# Mutating a nanobody against human PHLDB1

Target, from human pleckstrin homology-like domain family B member 1 (PHLDB1): SKVCRGYLVKMGGKIKSWKKRWFVFDRLKRTLSYYVDKHETKLKGVIYFQAIEEVYYDHLRSAAKKRFFRFTMVTESPNPALTFCVKTHDRLYYMVAPSAEAMRIWMDVIVTGAE

Starting nanobody: EVQLVESGGGLVQPGGSLRLSCAASGFTFDDYYMSWVRQAPGKGLEWIGRIYSGGSTSYNPSLKSLVTISRDNSKNTLYLQMNSLRAEDTATYYCARELYFKRTSPSGKTTYYMDVWGQGTTVTVSS

Here is the predicted structure of the unmutated complex.
Amino acid sequence: SKVCRGYLVKMGGKIKSWKKRWFVFDRLKRTLSYYVDKHETKLKGVIYFQAIEEVYYDHLRSAAKKRFFRFTMVTESPNPALTFCVKTHDRLYYMVAPSAEAMRIWMDVIVTGAE
Amino acid sequence: EVQLVESGGGLVQPGGSLRLSCAASGFTFDDYYMSWVRQAPGKGLEWIGRIYSGGSTSYNPSLKSLVTISRDNSKNTLYLQMNSLRAEDTATYYCARELYFKRTSPSGKTTYYMDVWGQGTTVTVSS
Repeated sequence: SKVCRGYLVKMGGKIKSWKKRWFVFDRLKRTLSYYVDKHETKLKGVIYFQAIEEVYYDHLRSAAKKRFFRFTMVTESPNPALTFCVKTHDRLYYMVAPSAEAMRIWMDVIVTGAE
Repeated sequence: EVQLVESGGGLVQPGGSLRLSCAASGFTFDDYYMSWVRQAPGKGLEWIGRIYSGGSTSYNPSLKSLVTISRDNSKNTLYLQMNSLRAEDTATYYCARELYFKRTSPSGKTTYYMDVWGQGTTVTVSS
């Protein structure tokens, strides 16, 4: 689809706490934006598709990589099984989905957008 | 042990249809992207398409009209439906598990890694 909208819980940039944000994936604009809430009146950030270097499930990366220890100690997810990650040049974003199905949908749209 | 086992190959007449299966075990199938690849006798590998963990698909443009990829996560099984088969579709067909998507250059070139392959199943299209 061209647009995907929904709430995800993400780790904040400046203040390291888990925050609920309204995410908007837009294939035509080639952006993944997030707002304070579903009214889309206060933009908090934009992830451009061309800036995305990696997208992965947190639990699969943690189980398979020796680097897991370092990432886990810095940014501990409240629910690793429902967490996916988007890495850009400047930042590693952690997003917690409301369900496994939602997580897979978000992963799929972001991956296909960034291809 | 991570395993992929293809089945459903065999002899089929031109114009016929065939559905191939790929049984997966030893990993959380739902979380992985999966691909079908084929190799005709004496030729290189040809990518057919991919199915993402949420069920969307991407196909080789040259084969898009002939194939449909699907998955049944409750049965850990990947499928390839082929229609209107021709002699040039004679090949060994493989399923493969893909590692996560990764963009590896500033040009935006997409790279996927296939880390586990099945043994293949042979389809022969002959009149």

The modelled site on the target comprised a strand, E53 to Y57, and a helical face including M103, R104, M107, D108, V111 and A114, followed by loop residue E115. Numbering is sequential along each chain. All structures and binding changes were computed, and none was measured experimentally.

Each variant was built on and compared with the reference, meaning the best design so far.

## 1. Positions 100, 105 and 106

Three CDR3 mutations, Y to T at position 100, S to D at 105 and P to S at 106, probably came out behind in the prediction. Neither this variant nor the starting nanobody could be placed reliably on the target, so contacts offered no explanation.

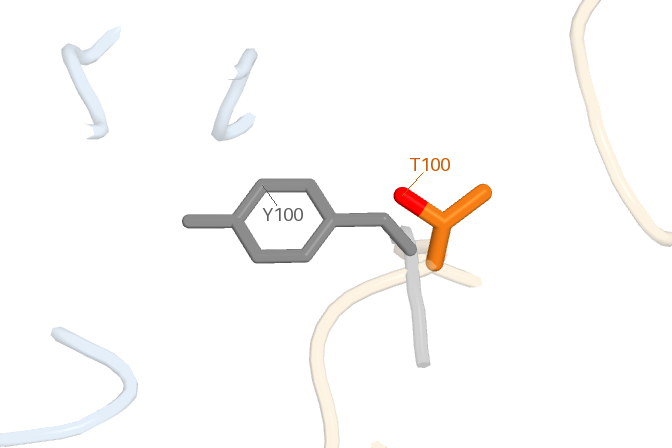
Y to T at position 100, with the old binder laid onto the new pose: old side chain gray, new orange, and no target residue (blue in other close-ups) near enough to draw. Throughout, dashed lines are the polar contacts of just the one model drawn; a bond that most other predictions lack is treated as absent in the text.

## 2. Positions 103, 105 and 106

Combining R to K at position 103 with S to D at 105 and P to S at 106 left predicted binding about the same. The binding geometry remained uncertain, and the mutations were dropped.

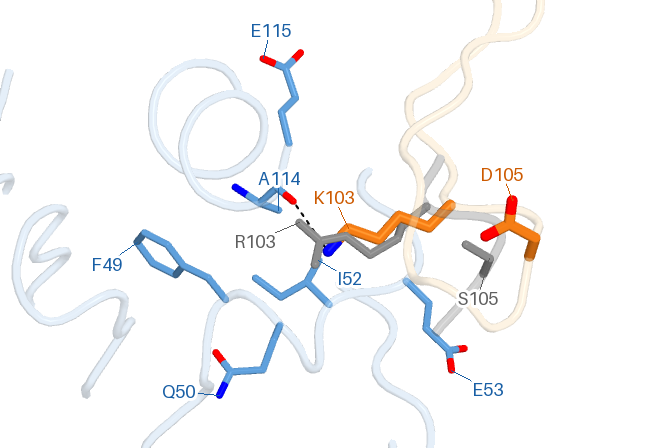
R to K at position 103 and S to D at 105, with target F49, Q50, I52, E53, A114 and E115.

## 3. Positions 101, 105 and 106

F to L at position 101, again with S to D at 105 and P to S at 106, was predicted to be probably harmful. Without a dependable pose, the cause was unclear. The starting nanobody remained the reference.

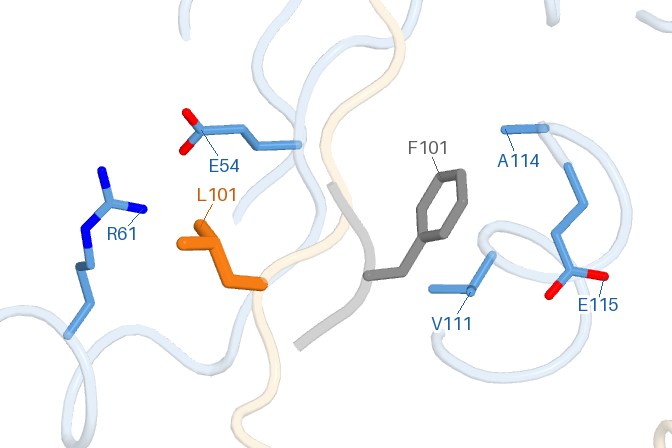
F to L at position 101, with target E54, R61, V111, A114 and E115.

## 4. Positions 31, 33 and 99

With D to L at position 31 and Y to W at 33 in CDR1, plus L to I at 99 in CDR3, the modelled interaction got far stronger. This variant became the reference.

A well-defined pose emerged. Binder W33 lay against target V55, Y57, M107 and V111 and hydrogen-bonded to Y57 and D108. Its large indole ring plausibly suited this hydrophobic patch spanning strand and helix. Binder L31 touched target M103 and R104, while its backbone bonded to Y57. Binder I99 paired backbones with target Y57 and contacted L60. No single mutation could be credited.

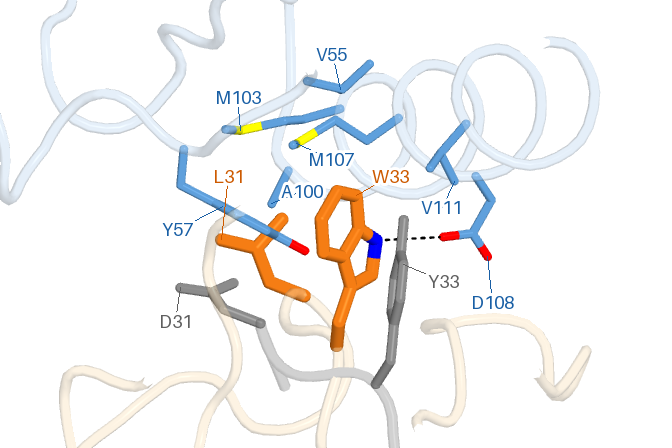
Y to W at position 33 and D to L at 31, with target V55, Y57, M103, M107, D108 and V111.

## 5. Position 53

S to T at position 53, in CDR2, probably weakened the modelled interaction and was not kept.

Binder S53 had rested against target R104, its backbone bonded to D108. Threonine retained both contacts and added hydrogen bonds, but binder Y32 and W33 each lost one, to target H59 and Y57 respectively. The extra methyl group may have shifted the neighboring loop, so local gains need weighing against losses elsewhere.

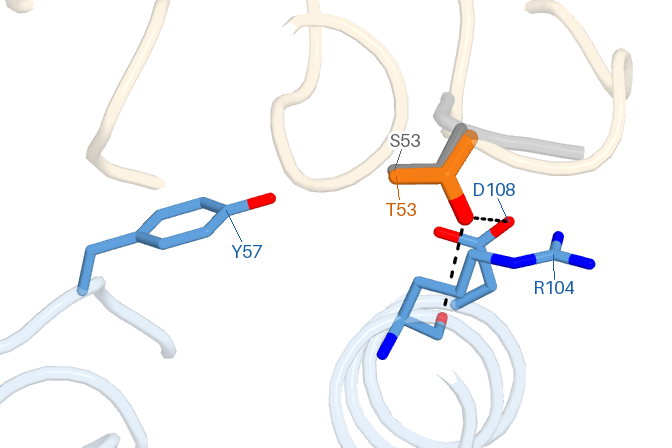
S to T at position 53, with target Y57, R104 and D108.

## 6. Positions 99 and 100

I to V at position 99 and Y to H at 100 were together predicted to be harmless but no better, so the reference stood.

Binder V99 preserved the backbone pairing with target Y57. Binder H100, like the tyrosine, hydrogen-bonded to target E54 and lay against Y56. Both replacements apparently did much the same job as before.

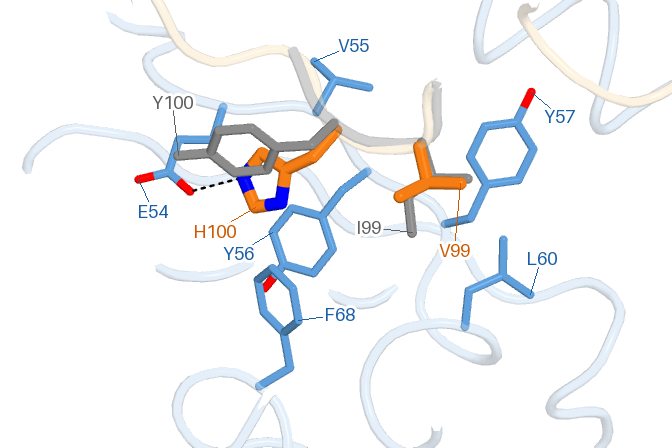
Y to H at position 100 and I to V at 99, with target E54, Y56, Y57, L60 and F68.

## 7. Position 107

S to T at position 107 came out level in the prediction and was set aside. Neither side chain at this CDR3 position made lasting contact with the target, which probably explained the tolerance.

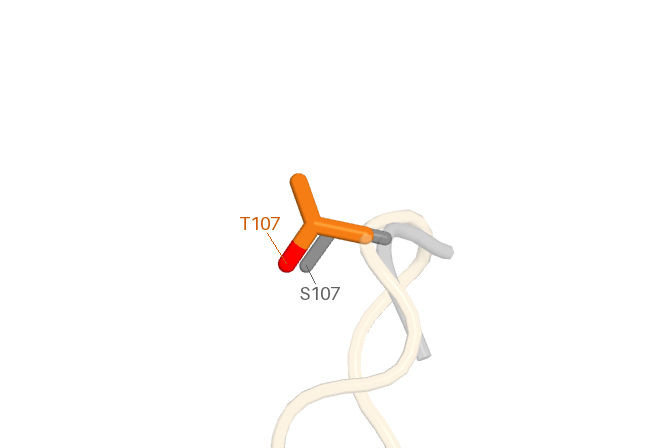
S to T at position 107, with no target residue near enough to draw.

## 8. Positions 100 and 105

Y to K at position 100 with S to P at 105 was predicted to improve binding greatly, giving a new reference.

Binder K100 replaced tyrosine's hydrogen bond to target E54 with a salt bridge and still lay against Y56. A positive charge suits this acidic stretch of strand. Binder position 105 stayed clear of the target, though proline may have stiffened CDR3. Elsewhere, binder R103 gained a hydrogen bond to the target Q50 backbone, and binder Y112 engaged target V111 and E115. Either mutation, or both, could have been responsible.

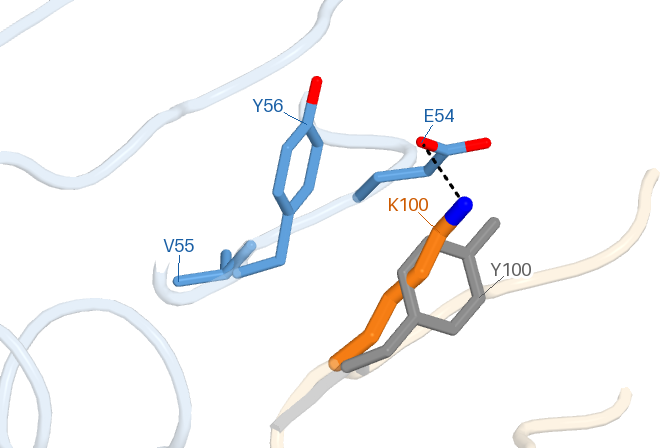
Y to K at position 100, with target E54, V55 and Y56.

## 9. Positions 52, 53 and 102

A variant carrying Y to H at position 52, S to Y at 53 and K to F at 102 came out far behind in the prediction and was discarded.

In the reference, binder Y52 touched target V111 and T112 and bonded to E115, binder S53 sat against the helix, and binder K102 contacted target E54. The variant had no reliable pose. Crowding by tyrosine at 53 was one possible cause, as was losing the other side chains' contacts.

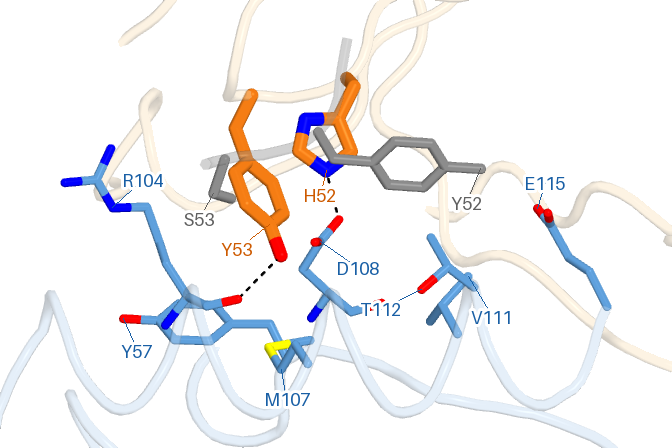
S to Y at position 53 and Y to H at 52, with target R104, D108, V111, T112 and E115.

## 10. Positions 98, 102, 104, 106 and 107

CDR3 received E to D at position 98, K to I at 102, T to N at 104, P to S at 106 and S to T at 107. The variant came out ahead in the prediction and became the reference.

The contacts did not readily explain this. Binder position 98 still only grazed target Y57, and position 102 traded contact with target E54 for a light brush with E53. The other three made no persistent contact. An indirect effect on loop shape was possible.

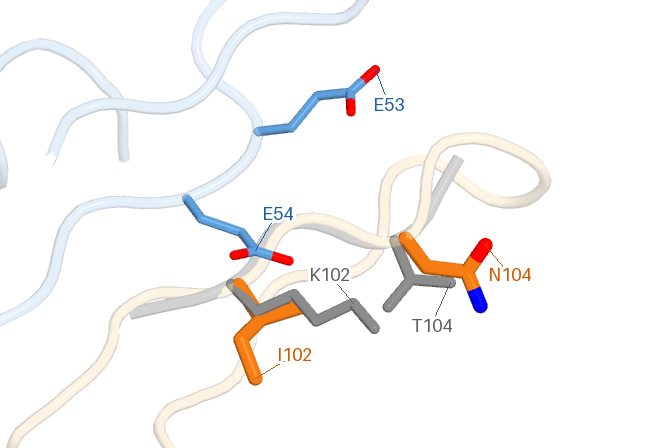
K to I at position 102 and T to N at 104, with target E53 and E54.

## 11. Positions 54 and 109

After G to R at position 54 in CDR2 and K to E at 109 in CDR3, the modelled interaction was essentially unchanged, and the reference stayed.

Binder R54 kept glycine's backbone bond to target D108 and reached R104 and I105, without evident benefit. Binder position 109 remained off the interface.

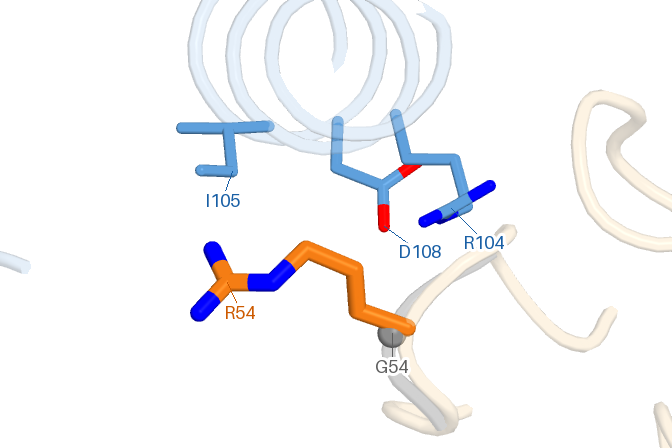
G to R at position 54, with target R104, I105 and D108.

## 12. Positions 54, 103 and 112

G to R at position 54, R to K at 103 and Y to W at 112 were jointly predicted to be neutral and were not adopted.

Binder R54 again reached the helix. Binder K103 kept arginine's bonds to the target E53 and A114 backbones, exchanging I52 for F49. Binder W112 still covered target V111 and E115 but lost the hydrogen bond to E115. Similar chemistry seemed to preserve most contacts.

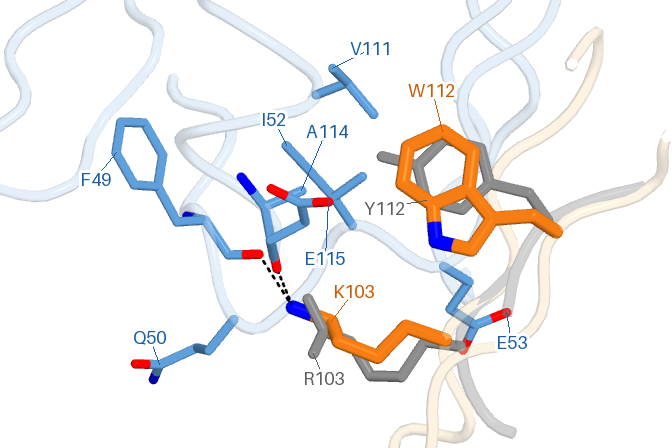
R to K at position 103 and Y to W at 112, with target F49, I52, E53, V111, A114 and E115.

## 13. Positions 31 and 54

The prediction showed little change for L to D at position 31 with G to Y at 54, so neither was retained.

The restored binder D31 traded contact with target M103 for a salt bridge to R104, while binder Y54 leaned on target R104 and I105. Binder W33 lost some contact with target Y57. Gains and losses may have cancelled out.

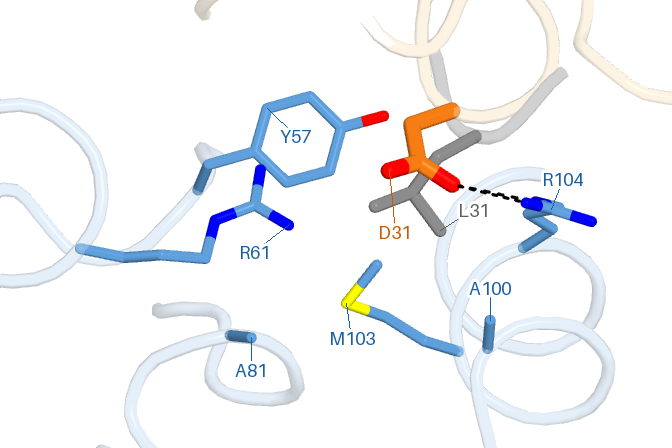
L to D at position 31, with target Y57, A100, M103 and R104.

## 14. Positions 53 and 103

S to Y at position 53 with R to L at 103 was predicted to impair binding severely, leaving the reference in place.

The nanobody could no longer be positioned with confidence. Leucine could not reproduce the side-chain hydrogen bonds from binder R103 to the target I52 and A114 backbones. Tyrosine may also have been too bulky where binder S53 had bonded to target D108, consistent with variants 5 and 9. The two effects were not separated.

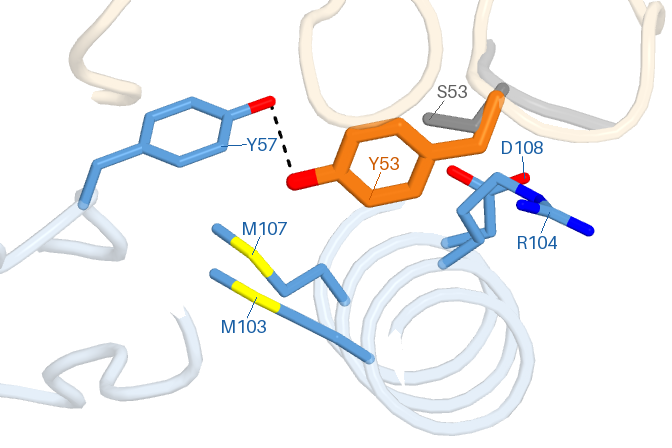
S to Y at position 53, with target Y57, M103, R104, M107 and D108.

## The final design and the target's preferences

Variant 10 was the best design, far ahead of the start in the prediction and with a confidently modelled interface. It combined the mutations of variants 4, 8 and 10.

Final nanobody: EVQLVESGGGLVQPGGSLRLSCAASGFTFDLYWMSWVRQAPGKGLEWIGRIYSGGSTSYNPSLKSLVTISRDNSKNTLYLQMNSLRAEDTATYYCARDIKFIRNPSTGKTTYYMDVWGQGTTVTVSS

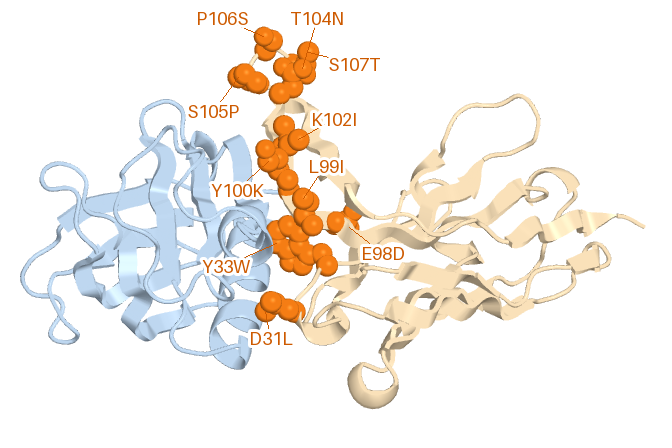
The final complex, with the target pale blue, the binder pale orange and side chains that differ from the start as orange spheres.

The predictions favored a binder that gripped both strand and helix. Binder positions 99, 101 and 103 paired backbones with target Y57, V55 and E53, while aromatic binder W33 and F101 spanned the hydrophobic surface around target V55 and V111. Binder K100 and R50 complemented target E54 and E115, and binder Y52 and Y112 lay against the helix.

Favored designs had a branched hydrophobic residue at binder position 99, a long, positively charged hydrogen-bond donor at 103 and a small serine at 53. Positions 31, 54, 107 and 109 tolerated change. The predictions argued against enlarging position 53 and, less certainly because the mutations came in groups, against histidine at 52, phenylalanine at 102 or leucine at 103.